The binder, a nanobody, covers a surface made mostly of β-strands on coenzyme PQQ synthesis protein D from Actinomycetes. This surface offers an exposed strand edge, a patch of hydrophobic side chains and several charged groups, with loops and a little of a helix completing the site. All structures and outcomes described here are computed predictions, and none comes from an experiment.

Target sequence: MKLRADDLTWREIDSELVVLDLRSSTYLTTNASATFLMKQLAVEKSAAELTDALMNQFAISQTDAERDVRAFVDDLDRRGLLVHS

Starting nanobody: QLQLVESGGGLVQPGGSLRLSCEASGFTFSINFMGWYRQAPGKQRELVAFITNRGSPVHADSVKGRFTISRDNAKNTVYLQMNSLRPEDTAIYYCATHPRKSSGSLEGKIYWGKGTPVTVSS

Computed backbone of the complex, before any changes:
């Protein structure tokens, strides 16, 4: 999976990540862990790769990281922000 | 009622300058992020510049060094100064507001103005 390339842009501004979805005319801001995962998805990643990256960055358990990644991926899918291959 | 009224568009020669203005009403301008977007014929709408409620600007790479976004909270107005204009800058330019609720809203809709046309042609 990776972030959609078309009609999507994001910028770090004043310690916030602002994600602009021009397809749906919506925006969102992300917290530190969501920002980190969004940056990982600039290229193709698996859920396992995202889980490992989150564990290493934030020193959390595998069970917690798996839950957080699942919730993150489900939220981005609901918003139409992911491309699956 | 939320309104965004763009002005300052028109026909200009390559290398020329224009200043776009967007007067806003019907929301708390000082807490919203504001933006300028553009759409050329047959292309998707793209971000030109974005400015936070604290006045921190971001410009698209294609306009960096030539265009400057700014805001005047006393006049509820956002500006786009466009210098060294090129034919590829020809588009309809849209003002946009990104409403922020007073405490920690993580998402919202982007509201668009009607647009002001800019044509760069000799």
């Amino acid at each position: 999976m990776k972030l959609r390339a078309d009609d999507l842009t994001w910028r770090e501004i004043d310690s916030e990540l602002v994600v602009l979805d021009l397809r749906s005319s919506t925006y969102l801001t992300t917290n530190a862990s969501a920002t980190f995962l969004m940056k990982q998805l600039a290229v193709e990643k698996s859920a396992a790769e995202l889980t490992d990256a989150l564990m290493n960055q934030f020193a959390i358990s595998q069970t917690d990281a798996e839950r957080d990644v699942r919730a993150f991926v489900d939220d981005l899918d609901r918003r139409g922000l992911l491309v699956h291959s | 009622q939320l309104q965004l009224v763009e002005s300052g568009g028109g026909l200009v020669q390559p290398g020329g300058s224009l200043r776009l203005s967007c007067e806003a009403s019907g929301f708390t301008f000082s807490i919203n992020f504001m933006g300028w977007y553009r759409q050329a014929p047959g292309k998707q709408r793209e971000l030109v510049a974005f400015i936070t409620n604290r006045g921190s600007p971001v410009h698209a790479d294609s306009v960096k060094g030539r265009f400057t976004i700014s805001r005047d909270n006393a006049k509820n107005t956002v500006y786009l100064q466009m210098n060294s204009l090129r034919p590829e800058d020809t588009a309809i330019y849209y003002c946009a507001t990104h409403p922020r609720k007073s405490s920690g809203s993580l998402e919202g809709k982007i509201y668009w103005g009607k647009g002001t046309p800019v044509t760069v042609s000799s």

Residues are numbered sequentially along each chain, without an antibody numbering scheme. In the starting model, the binder's CDR3 loop runs along the strand edge, where its L106, G108 and I110 pair backbone to backbone with target T29, Y27 and S25. CDR2 covers target I13 and V18, and the framework rests on target L20 and L22. Each step makes a change to the parent, meaning the best design so far, and is judged against it.

Does the R100M variant outperform the parent in binding the target? No, it is predicted to underperform. In the parent, CDR3 residue R100 forms a salt bridge with target E16, which uncharged methionine cannot make. The variant has no reliably modelled pose, however, so it is unclear whether that loss is the cause.

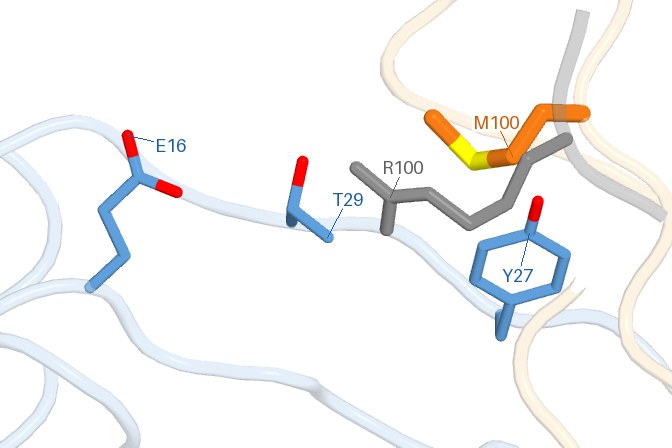
R100M with target E16, Y27 and T29, showing the old side chain in gray, the new one in orange and target residues in blue. Only one of the repeated predictions is pictured each time, with dashes for its possible hydrogen bonds; the text goes by what most predictions agree on, which may be fewer bonds.

What does G108Y do to binding? It weakens predicted binding greatly. The binder's G108 shares a backbone hydrogen bond with target Y27, and with tyrosine here the complex cannot be modelled with confidence. Glycine has no side chain and unusual backbone freedom, either of which may let CDR3 lie close to the target strand.

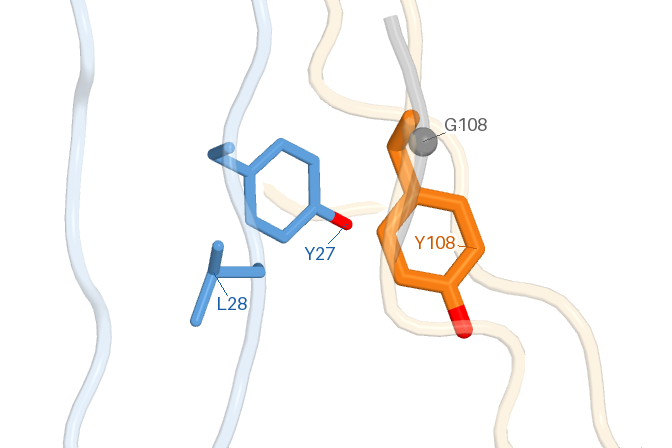
G108Y beside target Y27 and L28.

Does I110R affect how the binder holds the target? It seems to: modelled binding weakens. Besides its backbone bond to target S25, the binder's I110 lies against target S25, T26 and Y27. The variant's placement is uncertain, but a long, charged side chain is plausibly a poor substitute for compact hydrophobic packing.

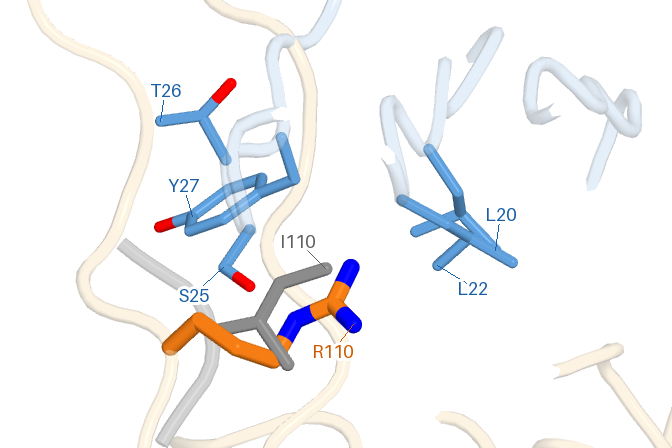
I110R, laid onto the parent's pose, with target L20, L22, S25, T26 and Y27.

Is G108A bad news for binding? Yes, the prediction is far worse. Alanine adds only a methyl group where the binder's glycine pairs with target Y27, yet no dependable pose emerges. Since both a small and a large replacement fare badly, the position probably needs glycine's lack of bulk or its backbone geometry.

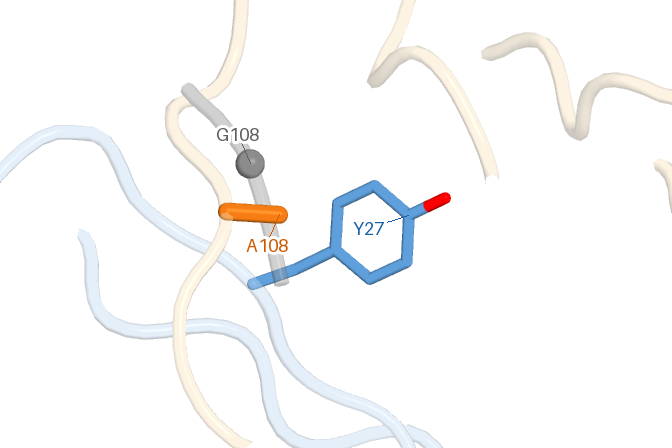
G108A next to target Y27.

Does L106R improve binding to the target? Yes, it is predicted to. Leucine at this CDR3 position makes a backbone hydrogen bond with target T29. Arginine keeps that bond and adds a salt bridge to target E16, while the binder's R100 gives up its own bridge to the same residue. Position 106 may be the better place from which to reach that negative charge. L106R is carried forward in the new parent.

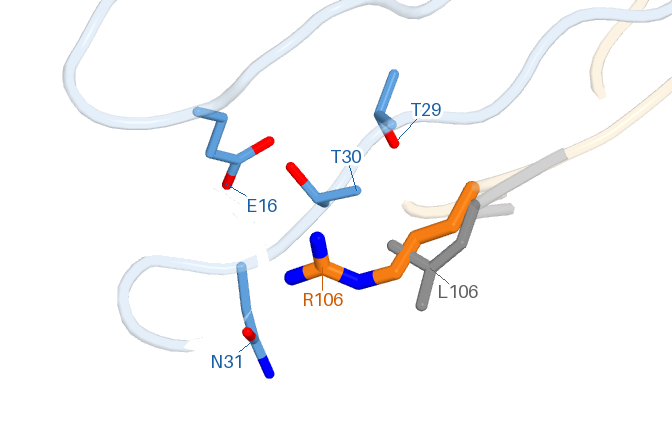
L106R with target E16, T29, T30 and N31.

How does R106I change binding? It erodes predicted binding. Isoleucine preserves the backbone bond with target T29 but cannot form the salt bridge to target E16. This suggests that arginine's advantage lies in its charged side chain, and the parent keeps R106.

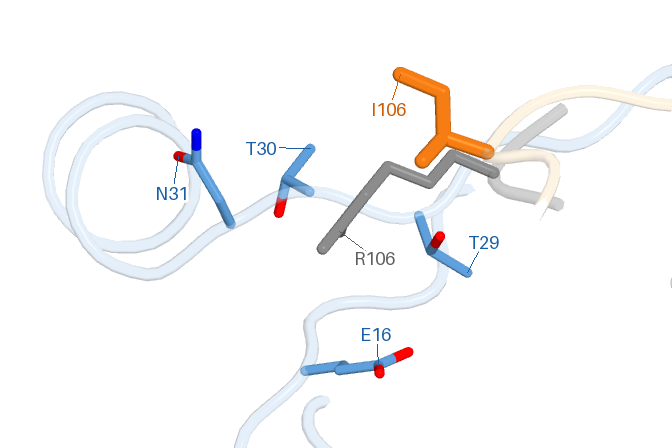
R106I with target E16, T29, T30 and N31.

Is it fair to say that P99I outperforms the parent? Yes, it does in the prediction. The backbone of CDR3 residue P99 hydrogen-bonds to target Y27, whereas isoleucine only grazes that residue. Elsewhere, binder R100 gains a backbone hydrogen bond to target Y27, binder R106 gains a hydrogen bond to target T29, and binder F50 meets target R11, although binder S56 loses its contact with target I13. Removing proline's rigid ring may let the loop settle more favorably. P99I joins L106R in the parent.

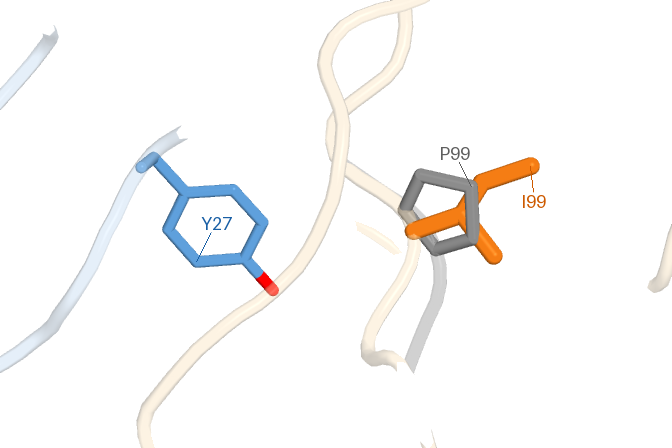
P99I beside target Y27.

What does K109W do to binding? Nothing notable; computed binding holds steady. Both lysine and tryptophan at this CDR3 position merely brush target S25, T26 and Y27, so the large ring seems to find little to cover. Binder R100 loses its backbone bond to target Y27 at no evident cost. The change is not kept.

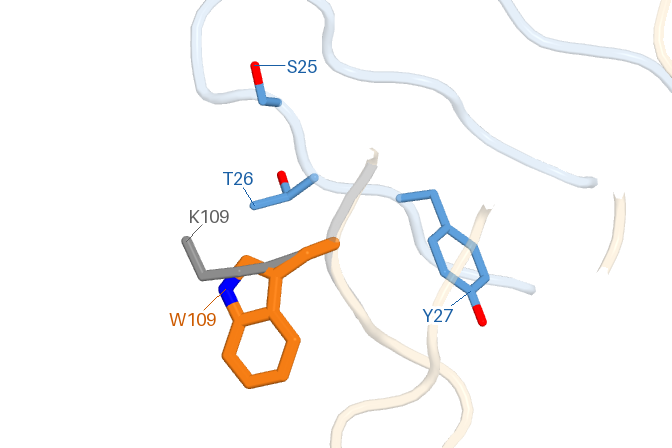
K109W near target S25, T26 and Y27.

Does R100V have any effect on binding? It appears to: predicted binding weakens. Valine makes the same backbone hydrogen bond to target Y27 as arginine, so the contacts do not explain the result. Methionine also fared worse here, but R100 no longer bridges to target E16 in this parent, which suggests that its value goes beyond that pairing.

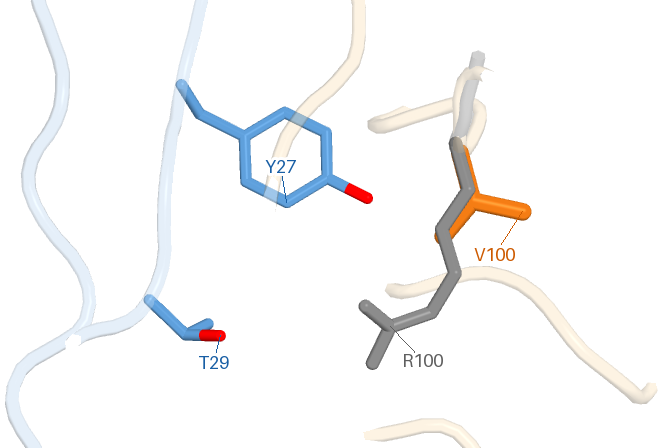
R100V with target Y27 and T29.

Is R106D bad news for the binder? Yes, it is expected to bind less well. Aspartate retains backbone bonding to target T29 but loses arginine's salt bridge with target E16 and its packing against target T29 and N31. A negative charge near that glutamate may also be repelled. Binder S56 regains contact with target I13, evidently without making up the difference.

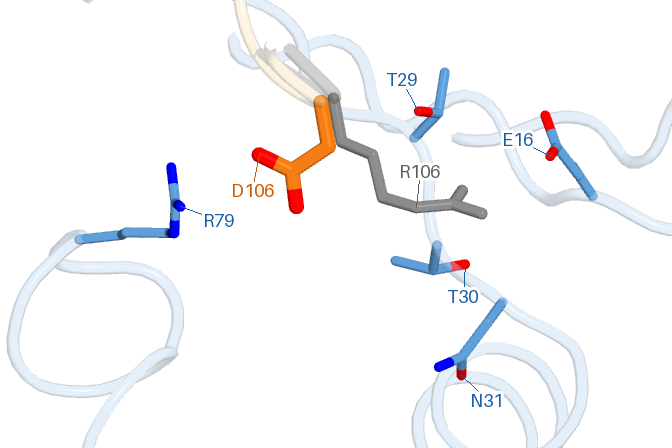
R106D with target E16, T29, T30, N31 and R79.

Does I110L improve binding? No, the prediction is roughly neutral. Leucine keeps the backbone bond and packing with target S25 but gives up packing against target T26 and Y27. Meanwhile, binder L47 gains contact with target T9, and binder R100 loses its bond to target Y27. A hydrophobic side chain of similar size appears acceptable here, though the parent retains isoleucine.

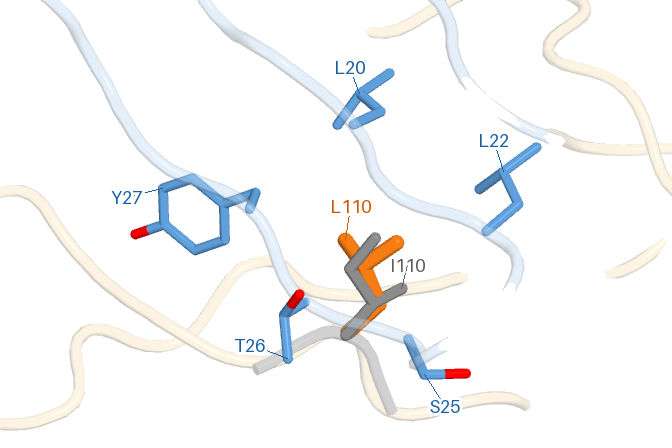
I110L with target L20, L22, S25, T26 and Y27.

How does R106Q alter binding? It lowers modelled binding. Glutamine maintains backbone bonding to target T29, but the salt bridge to target E16 and the packing against target T29 and N31 are gone. Hydrophobic, acidic and neutral polar residues all trail arginine here, pointing to a need for positive charge and long reach.

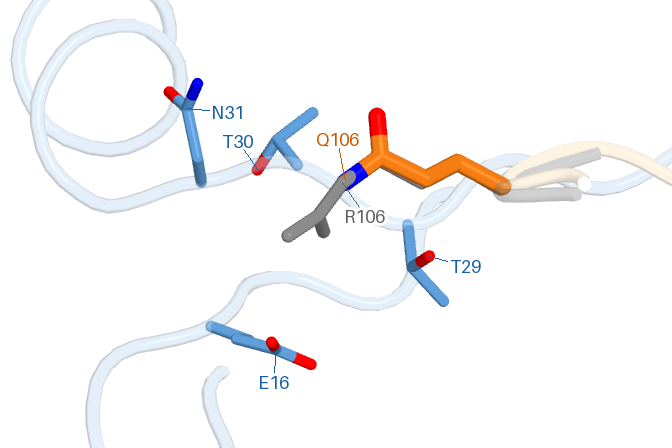
R106Q with target E16, T29, T30 and N31.

Does the H98V variant outperform the parent? No, it is predicted to fall far short. Both histidine and valine at this CDR3 position touch target Y27, so the visible differences lie elsewhere. Binder framework residues Y37 and L47 lose their packing against target L20, and binder R100 loses its bond to target Y27. New contacts form from binder F33 to target Y27 and from binder L47 to target T9. Histidine may help seat the nanobody so that its framework covers the hydrophobic patch.

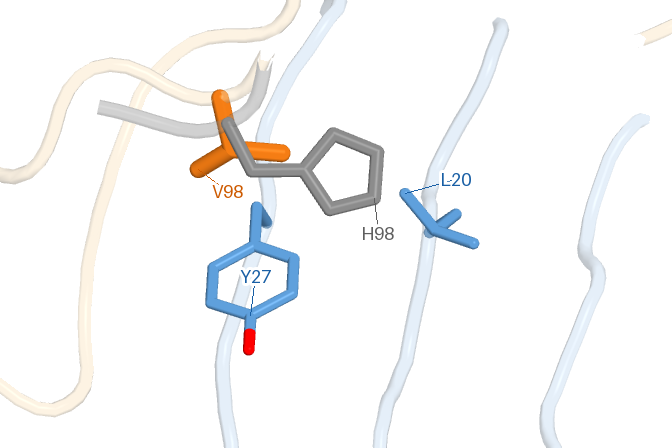
H98V with target L20 and Y27.

What does K109F do to binding? Very little, according to the prediction. Where the binder's lysine only skims the strand, phenylalanine rests against target T26, while binder R100 again loses its bond to target Y27. Neither aromatic replacement brings a net gain, so K109 stays.

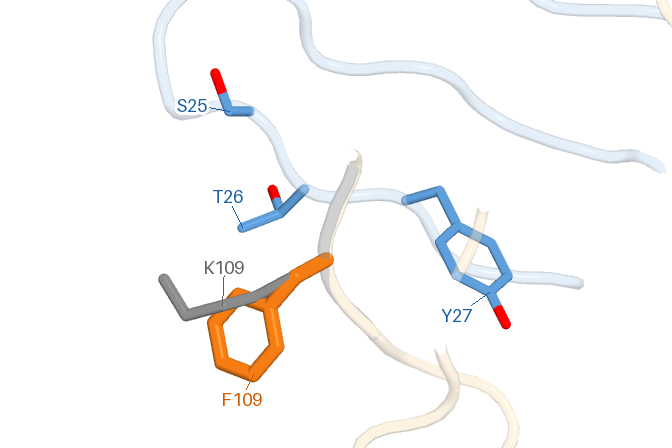
K109F near target S25, T26 and Y27.

Does I110Q affect binding? It seems to: predicted binding drops sharply. The parent's isoleucine fits against target S25, T26 and Y27, whereas the glutamine variant yields no trustworthy pose. With leucine tolerated and both arginine and glutamine disfavored, the likely requirement is a nonpolar side chain, since polar groups are costly to shield from water.

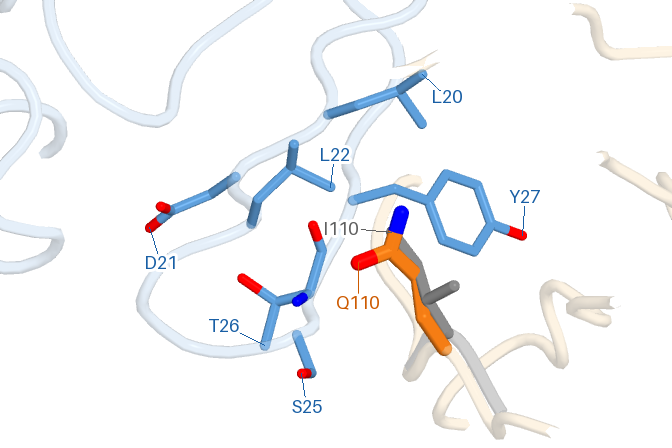
I110Q with target L20, D21, L22, S25, T26 and Y27.

Is P57T bad news for binding? No, the prediction is good news. Neither proline nor threonine at this CDR2 position makes a lasting contact with the target. Relative to the parent, however, neighboring binder S56 gains a hydrogen bond to target D14, and F33 in CDR1 settles against target Y27, while binder F50 leaves target R11. The benefit is presumably indirect, perhaps through a less constrained CDR2 backbone. P57T is carried into the parent.

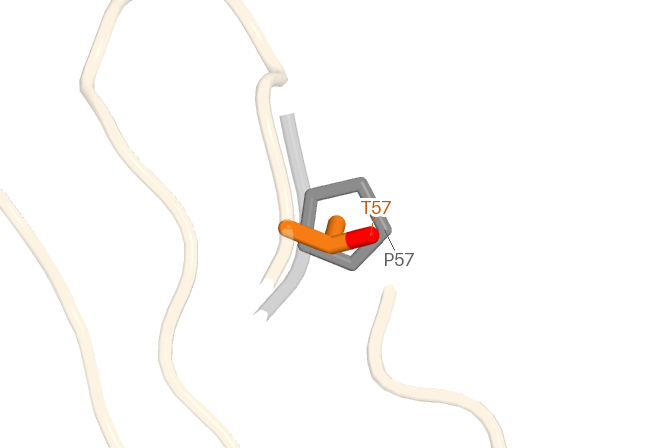
P57T, with no target residue close enough to be drawn.

Does V58L improve binding to the target? No, computed binding is about the same. Valine and leucine at this CDR2 position both lie against target R11 and I13. The extra carbon finds no new partner, and the parent keeps valine.

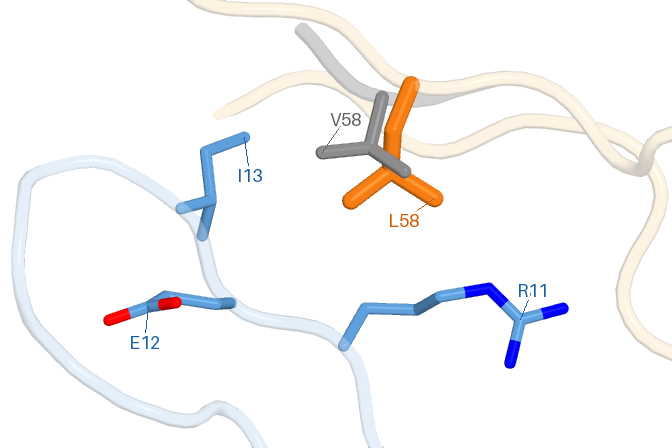
V58L with target R11, E12 and I13.

The best design of the series carries P57T, P99I and L106R. Its predicted binding ranks far above that of the starting nanobody, and its interface is modelled with confidence.

Final sequence: QLQLVESGGGLVQPGGSLRLSCEASGFTFSINFMGWYRQAPGKQRELVAFITNRGSTVHADSVKGRFTISRDNAKNTVYLQMNSLRPEDTAIYYCATHIRKSSGSREGKIYWGKGTPVTVSS

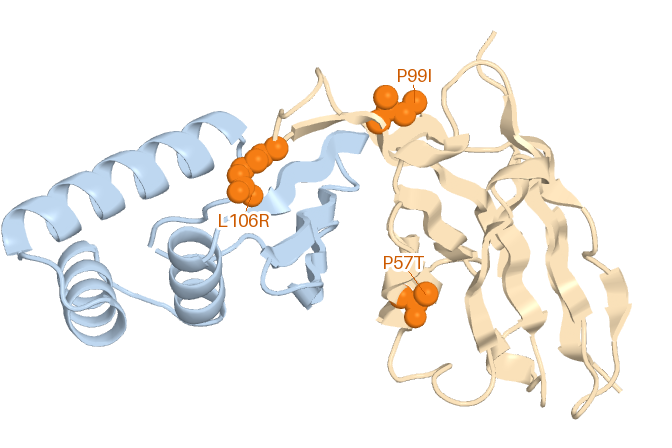
The whole final complex, with the target in pale blue, the binder in pale orange and the side chains that differ from the start as orange spheres.

Against this target, the predictions favor a CDR3 that pairs its backbone with target S25, Y27 and T29. Along that stretch, the binder does best with arginine at 106 to reach target E16, glycine at 108, and an aliphatic residue such as isoleucine or leucine at 110. Binder E107 adds a salt bridge to target R79, and binder H98 and F33 lie against target Y27. In the framework, Y37, L47 and W112 cover the patch formed by target L20 and L22. In CDR2, F50, T52 and V58 cover target V18, I13 and R11, and S56 hydrogen-bonds to target D14. Most of these supporting residues are never varied, so their roles rest on the modelled contacts alone.

The predictions also favor threonine at binder position 57 and isoleucine at 99 over proline, although neither makes much direct contact. Larger side chains at 58 and aromatic ones at 109 offer no clear advantage. The changes predicted to be worth avoiding are replacing arginine at 100 or 106 and, most of all, putting valine at 98, a polar residue at 110 or even a small side chain at 108.